Tuning a minibinder against a DUF2007 protein

The target is a DUF2007 domain-containing protein from Bacillota.

Target sequence: MRKLQTQDIFNTFRIIKKANLKEEIKPIIKMAGSGELNIEDVGIEGILGVIEIMTESKAEQAIYEVLSGPFEMDPAKIRHMDLIELAANLETLSKENDLKRFFTLLAGLLSKK

Starting binder: PSLKERKKAKLERMFRKAINAYFDADGEEEYDAIGDIFAGFASGLDDGLSLLEVLGIFIKVLLQVLKERN

Modelled complex:
Amino acid sequence: MRKLQTQDIFNTFRIIKKANLKEEIKPIIKMAGSGELNIEDVGIEGILGVIEIMTESKAEQAIYEVLSGPFEMDPAKIRHMDLIELAANLETLSKENDLKRFFTLLAGLLSKK
Amino acid sequence: PSLKERKKAKLERMFRKAINAYFDADGEEEYDAIGDIFAGFASGLDDGLSLLEVLGIFIKVLLQVLKERN
Repeated sequence: MRKLQTQDIFNTFRIIKKANLKEEIKPIIKMAGSGELNIEDVGIEGILGVIEIMTESKAEQAIYEVLSGPFEMDPAKIRHMDLIELAANLETLSKENDLKRFFTLLAGLLSKK
Repeated sequence: PSLKERKKAKLERMFRKAINAYFDADGEEEYDAIGDIFAGFASGLDDGLSLLEVLGIFIKVLLQVLKERN
């Protein structure tokens, strides 16, 4: 795992701009209306539920592509990572980097003002 | 309510506003709303919430908004 770099901000921005997120989440919208999702007990189980619904979506692939840089792995390896391992890697990334600053800069790029 | 509960409630309001703005918008205004989502992540971390706590709250609010809009 490597620390976040300037390229990670711009790569994330490019991936978000290329993704058609509204089309990718339409199945989730339909399932949310059907009552198939348990929204009252959000934690690791809630995150897993959303991941299950988003399987093979461009949104899921975009997440793996963004993480592939700092994790120093192919997106396919991240896709098949044990979920406990993924959570541990996300916590390590958060502890070793200033994620507040990373998200602040990314928010500024997306808002165009 | 405890300080932590107030911080989580603030974050929920921020995410709810941004997620609804995303679905209400067309074109480039969608990116403004996505930027507001990331500003919410930064705000939650600044308030001392963990990354997984902030992510969990985002997913919860996203699912609530999706259910309400269907």

Every structure here is computed, as is every judgment of whether a change strengthens, weakens or preserves binding; nothing was measured.

True or false: A42L/K60G would boost the binder's affinity? A42, on the binder's second helix, sits against target K100, F103 and T104, while K60, on the third, touches target V42. False; predicted affinity falls sharply, and both mutations are dropped. The variant has no reliable binding arrangement. Leucine may crowd a spot sized for alanine, or glycine may loosen the helix.

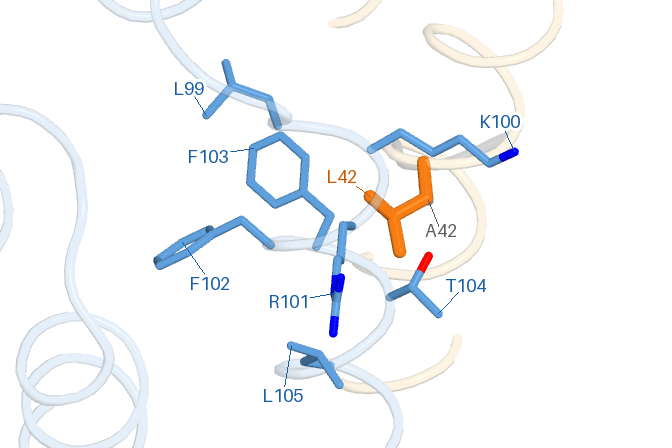
A42L is overlaid on the earlier pose near target K100, F103 and T104, with the old side chain gray, the new one orange and target residues blue. Only one of the repeated predictions is pictured each time, with dashes for its possible hydrogen bonds; the text counts only contacts that most of the models share.

Which way does G35A/L66A move binding? G35, in the second helix, only grazes target A107 and L110, and L66, in the third, rests on target I28 and I29. Upward: predicted binding improves, making this the best design so far. A35 nestles against target A107, L110 and S111, while A66 keeps only I29. The added methyl at 35 plausibly fills a gap and steadies the helix, though either mutation could be responsible.

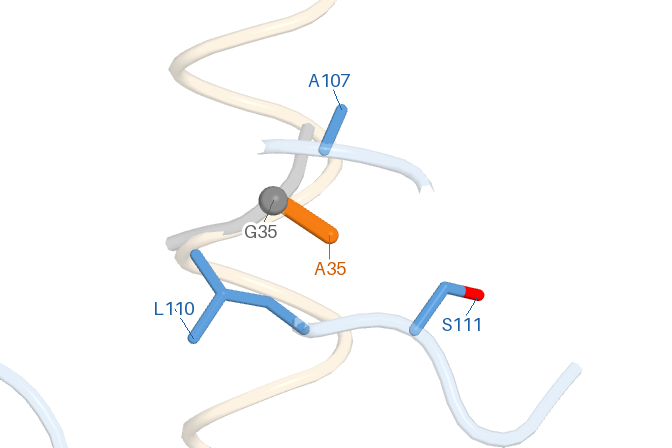
G35A is shown with target A107, L110 and S111.

Is Y22F/Y31K a gain-of-binding variant? Y22, on the first helix, leans on and hydrogen-bonds with target K22, and Y31, on the second, lies against target I16 and K17. No, it is predicted to lose a great deal, and is set aside. The binder's placement becomes uncertain. The lost hydroxyl at 22 could matter, as could trading a ring for a positive charge beside target K17.

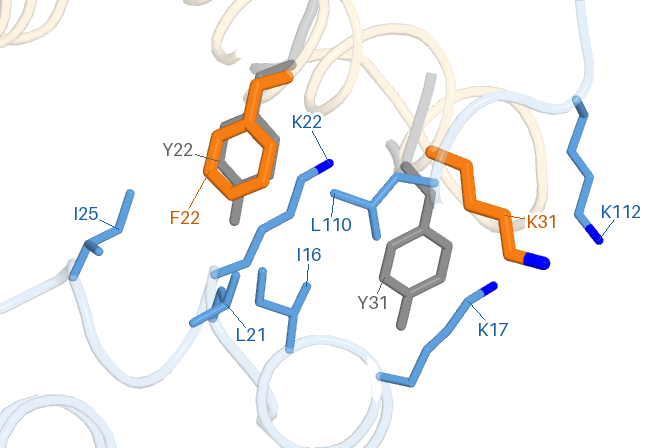
Y22F and Y31K are overlaid on the earlier pose near target I16, K17, L21, K22 and I25.

What verdict does F38E/N70R earn? F38, in the middle of the second helix, contacts target I16, F103, L106, A107 and L110, while the terminal N70 just brushes target I29 and G33. Very unfavourable; predicted binding plunges, and neither mutation stays. No convincing complex emerges. The likelier cause is glutamate, whose charge would be costly to bury among those nonpolar residues.

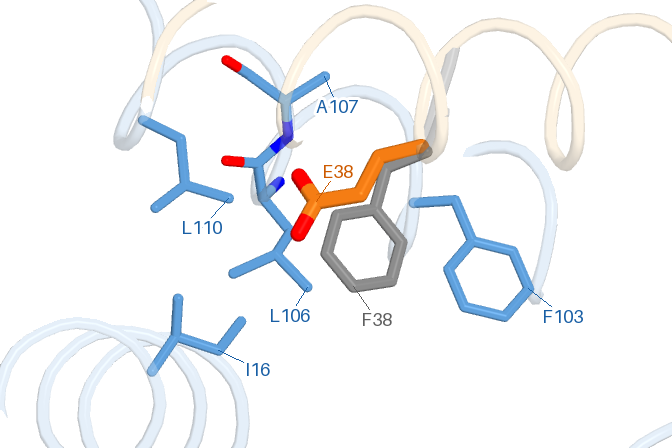
F38E is overlaid on the earlier pose among target I16, F103, L106, A107 and L110.

True or false: L51K/K60I would raise affinity? L51, early in the third helix, fits among target L90, S94, L99 and F103, and K60 touches target V42. False; computed affinity drops steeply, so the pair is discarded. With no dependable structure to inspect, the main suspect is lysine's charge in a mostly greasy pocket.

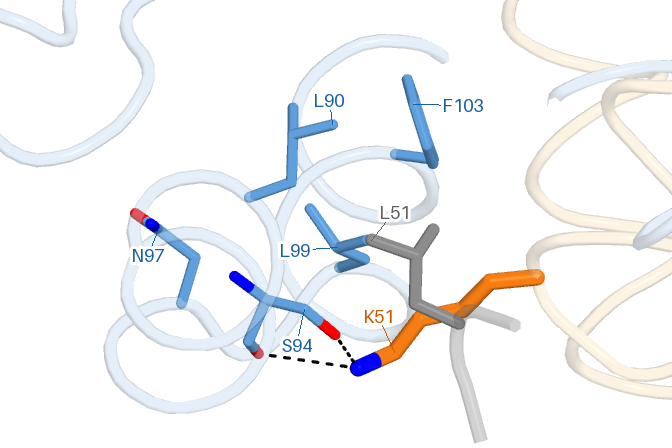
L51K is shown with target L90, S94, L99 and F103.

In which direction does Y22F/F23L shift binding? Both residues are on the first helix, with Y22 bonded to target K22 and F23 resting on target I25 and I29. Upward: modelled binding improves, and this becomes the best design so far. F22 lies against target L21, K22 and I25, and both new residues make backbone hydrogen bonds to K22. A purely nonpolar ring may suit this patch, though the credit is shared. Since Y22F works here, Y31K probably caused the failure in round three.

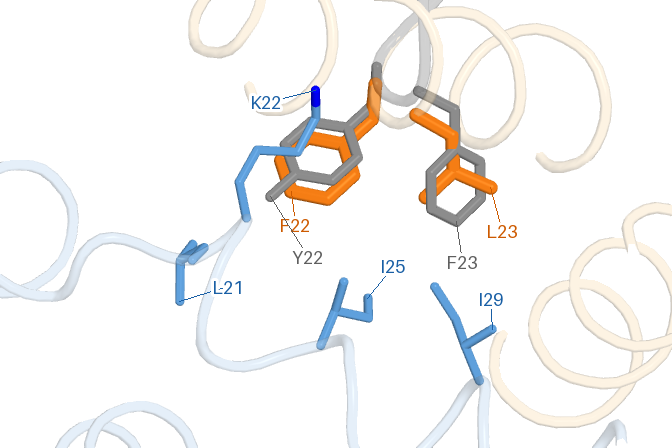
Y22F and F23L are shown with target L21, K22, I25 and I29.

Should D46N/Q64Y count as a gain? D46, at the end of the second helix, forms a salt bridge with target K100, and Q64, on the third, skims target I39. No, predicted binding is about level, and the pair is not adopted. N46 hydrogen-bonds to K100 and Y64 settles against I39. Either the charge is dispensable or the ring's contact makes up for it.

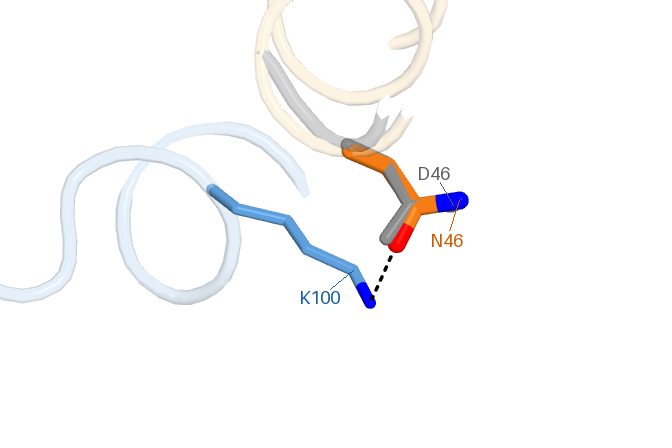
D46N is shown with target K100.

How should we judge D36W/L45R? Both sit on the second helix, where D36 pairs with target K113 and L45 lies against target L99, K100 and F103. Strongly unfavourable; expected binding collapses, and the variant is rejected. It cannot be placed with confidence. Tryptophan gives up a salt bridge, and arginine brings positive charge to a nonpolar patch next to a lysine, so both may hurt.

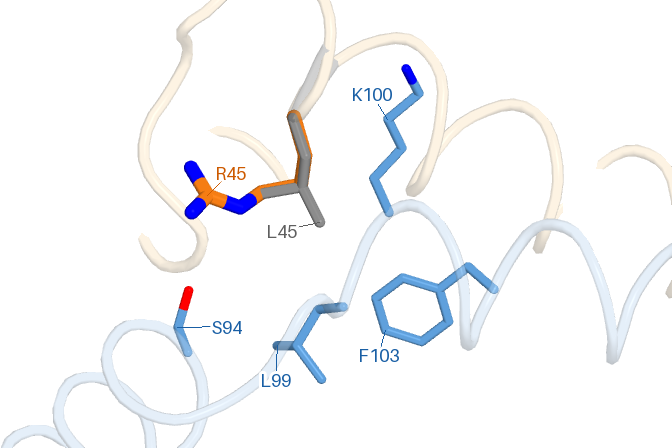
L45R is overlaid on the earlier pose near target S94, L99, K100 and F103.

True or false: A25D/E29D would strengthen binding? In the loop between the first two helices, A25 makes a backbone hydrogen bond to target K22, and E29 has no lasting partner. True; predicted affinity rises, and this is now the best design so far. D25 forms a salt bridge with target K26, and D29 with target K112. Nearby, binder E28 pairs with target K113, and D24 picks up a backbone bond to K22 as L23 loses its own. The acidic loop seems to match these lysines well, although the two mutations cannot be separated.

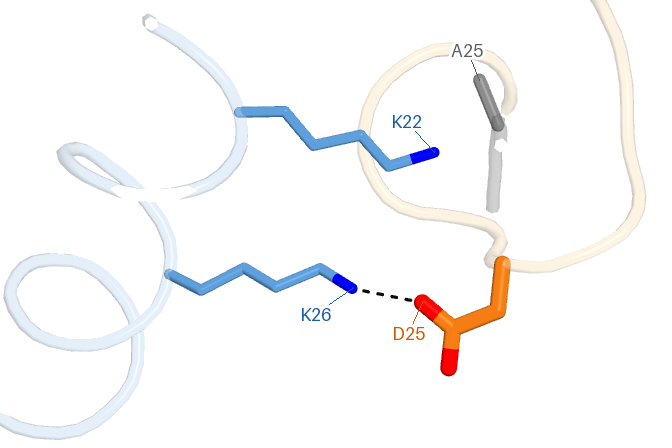
A25D is shown with target K22 and K26, with the old binder overlaid on the new pose.

Where does F38L/L63I take binding? F38 fills the nonpolar patch running from target I16 to F103 and L110, while L63, on the third helix, meets target L37, I39 and V50. Neither up nor down: computed binding holds roughly steady, and the pair is left behind. L38 keeps target F103, L106 and A107 but loses I16 and L110, and I63 loses V50. Staying hydrophobic may matter more here than keeping every contact.

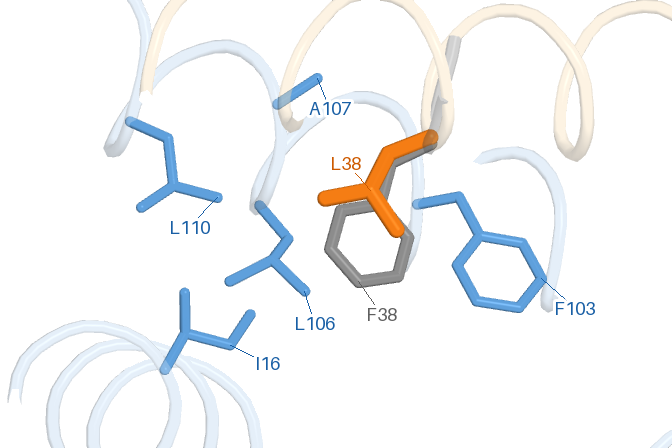
F38L is shown with target I16, F103, L106, A107 and L110.

Does Y31I/L51K gain binding? Y31 rests on target I16 and K17, now with a hydrogen bond to the K17 backbone, and L51 occupies the pocket by target L90 and L99. No, a heavy loss is predicted, and neither is kept. The complex is too uncertain to read. L51K has now failed with two different partners, pointing to buried charge, though isoleucine also cannot make tyrosine's side-chain bond.

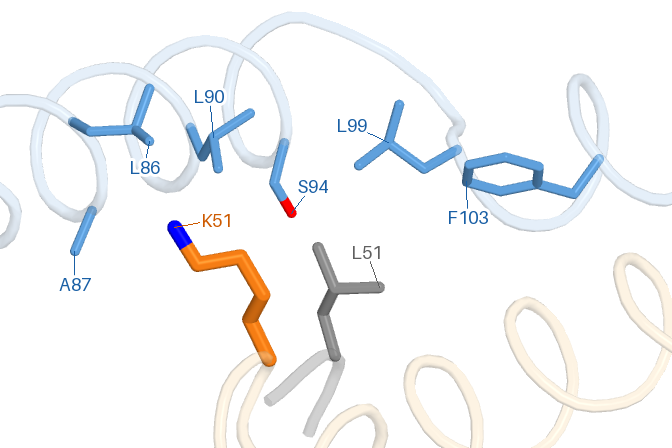
L51K is shown with target L90, S94, L99 and F103.

What is the verdict on F38R/D46L? F38 sits in the nonpolar patch around target F103 and L106, and D46 pairs with target K100. Very unfavourable; modelled binding tumbles, and the design is passed over. No trustworthy arrangement is found. Variants with either charge at 38 have now failed while one with leucine held up, suggesting a need for a hydrophobic side chain. Losing the polar partner for K100 may add to the damage.

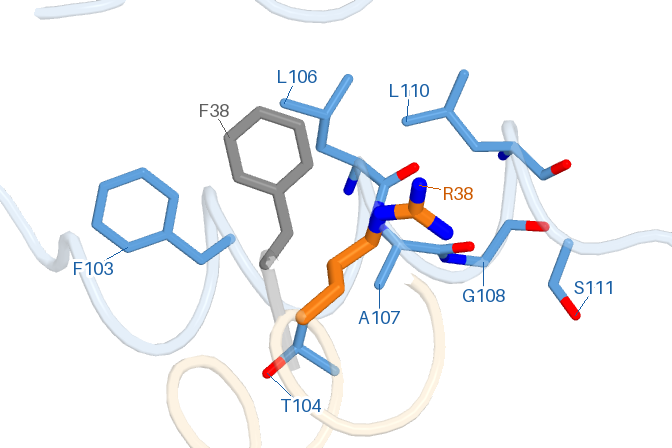
F38R is overlaid on the earlier pose near target F103, L106, A107 and L110.

True or false: Y31Q/L51Y would improve affinity? Y31 holds target I16 and K17, and L51 touches target L90, S94, L99 and F103. False; predicted affinity is far lower, so both are dropped. Q31 turns to target L110 and K112, hydrogen-bonding to the L110 backbone, while Y51 keeps only L99 and F103. The salt bridge from binder E28 to target K113 also goes. Glutamine seems a poor substitute for the ring, and tyrosine may be too large or polar for the pocket.

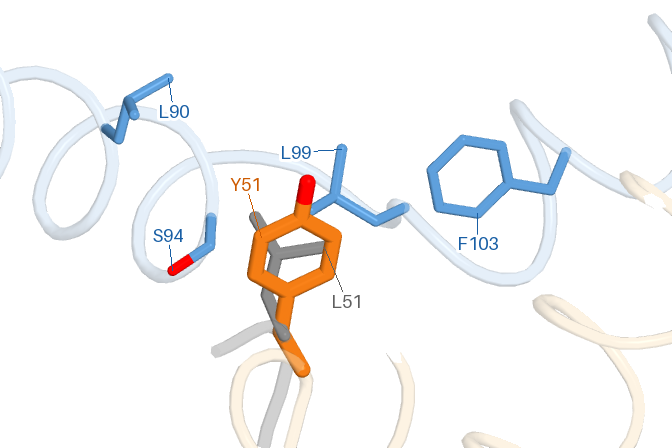
L51Y is shown with target L90, S94, L99 and F103.

Which way does binding go with F41N/A66Y? F41, on the second helix, leans on target F103, and A66 tucks against target I29 and A32. Downward: expected binding deteriorates badly, and the pair is discarded. The binder has no well-defined position. Asparagine removes a contact between two aromatic residues, and tyrosine may not fit where alanine did.

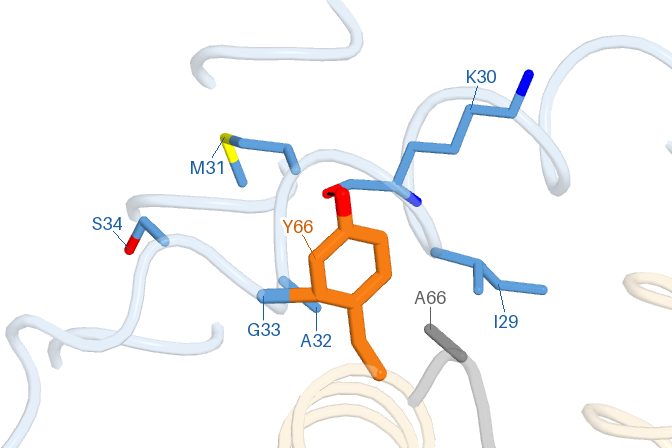
A66Y is shown with target I29, A32 and G33.

Would F22L/K60I qualify as a gain of binding? F22 contacts target L21, K22 and I25, while K60 now hardly reaches target V42. No, the prediction is neutral, and the best design so far stands. L22 keeps K22 and I25, binder I34 picks up target L21, and I60 has no steady partner. Position 60 appears peripheral, which further implicates L51K in round five.

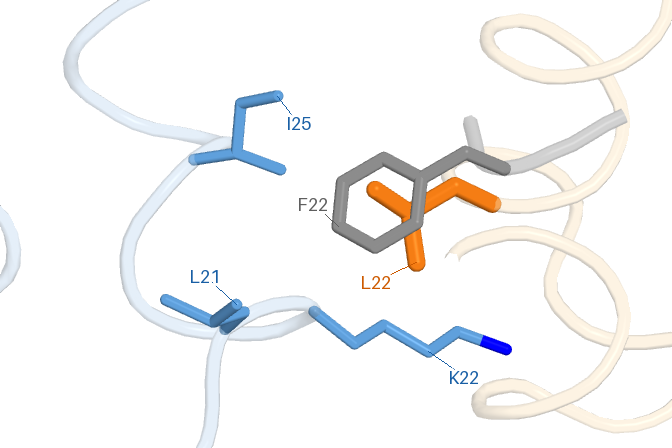
F22L is shown with target L21, K22 and I25.

How does F22W/L45Y rate? F22 lies along target L21, K22 and I25, and L45 against target L99, K100 and F103. Unfavourable; computed binding goes down, and neither is retained. W22 keeps the same partners, but Y45 loses F103 and binder A66 loses target A32. The larger rings may nudge the helices out of their close fit.

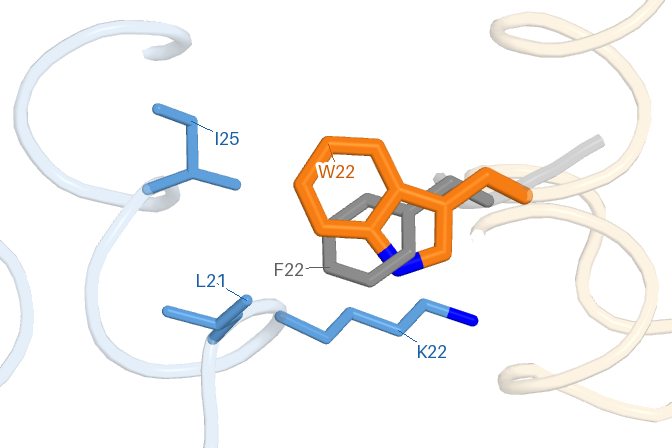
F22W is shown with target L21, K22 and I25.

True or false: Y31L/L63I would increase affinity? Y31 lies against target I16 and K17 and bonds to the K17 backbone, while L63 meets target L37, I39 and V50. False; predicted affinity declines, and the variant is set aside. L31 only grazes target I16, K17 and L110, with no hydrogen bond, and I63 again loses V50. Because L63I was part of a neutral pair in round ten, the missing tyrosine is the likelier cause.

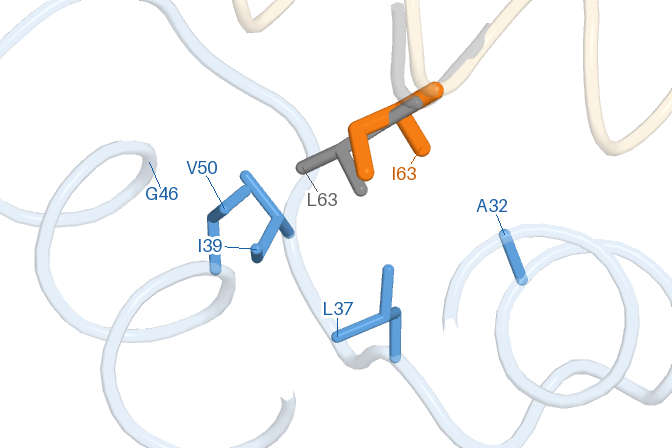
L63I is shown with target L37, I39 and V50.

In what direction does A42Q/L63Y push binding? A42 sits close to target F103, and L63 fits among target L37, I39 and V50. Downward: a large drop is predicted, and both mutations are rejected. No credible complex forms. Each adds bulk and polarity at a nonpolar contact, and the result echoes round one, where position 42 also grew.

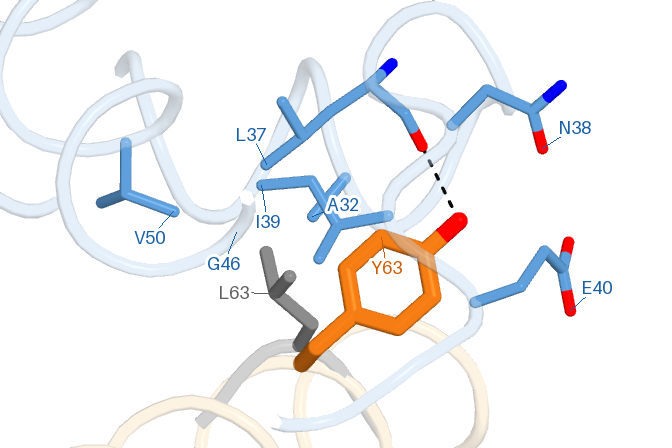
L63Y is shown with target A32, L37, I39 and V50.

Is L51F/A66M a variant that gains binding? L51 sits among target L90, S94, L99 and F103, and A66 against target I29 and A32. No, it loses binding in the prediction, and is not carried forward. F51 keeps all of leucine's partners, while M66 reaches target I25, I28 and I29 but gives up A32. Binder L62 loses target I29, and E28 its salt bridge. The contacts alone do not explain the decline, but crowding would fit the other variants at both positions.

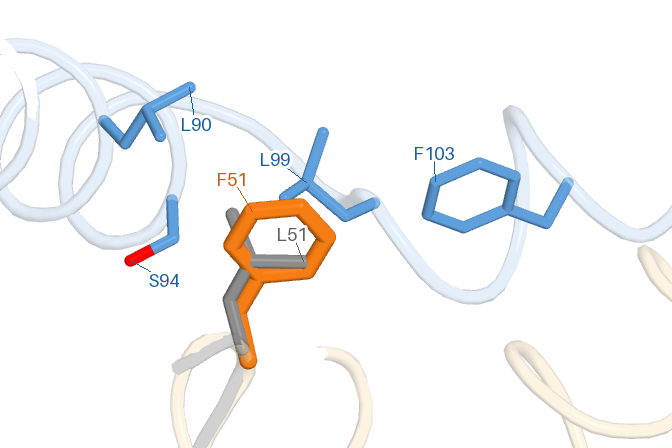
L51F is shown with target L90, S94, L99 and F103.

The best design overall is the one from round nine, carrying Y22F/F23L/A25D/E29D/G35A/L66A. It is predicted to bind far better than the start, with a confidently modelled interface.

Final binder: PSLKERKKAKLERMFRKAINAFLDDDGEDEYDAIADIFAGFASGLDDGLSLLEVLGIFIKVLLQVAKERN

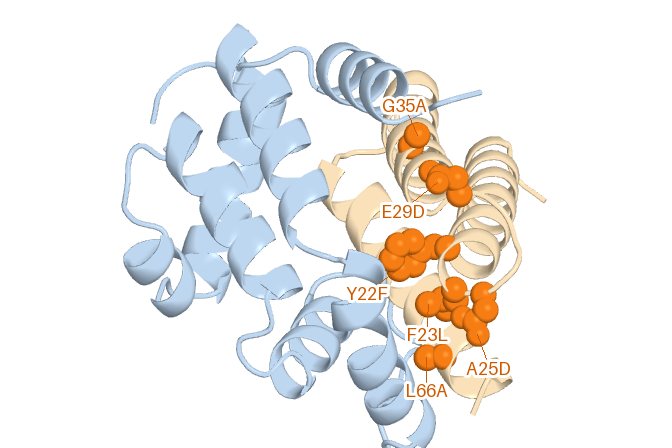
The final complex has the target in pale blue and the binder in pale orange, with side chains that differ from the start as orange spheres.

So what does this target want? Mutations always came in pairs, so lessons about single positions are inferences. The predictions favor a hydrophobic core in which binder F38, F41, L45 and L51 surround target F103, with L63 covering the patch at target L37, I39 and V50. Leucine appears acceptable at 38 and isoleucine at 63. They also favor phenylalanine or leucine at 22, beside target I25, and tyrosine at 31, where no variant with a replacement held up. Alanine is the favored residue at the close contacts 35, 42 and 66.

Around that core, the predictions favor acidic side chains facing the target's lysines: D25 for K26, D29 for K112, E28 and D36 for K113, and D46, or perhaps asparagine, for K100. Positions 60 and 64 look more forgiving. What they disfavor is charge at 38, 45 or 51, added bulk at 42 or 66, and aromatic rings in place of the leucines at 45, 51 and 63.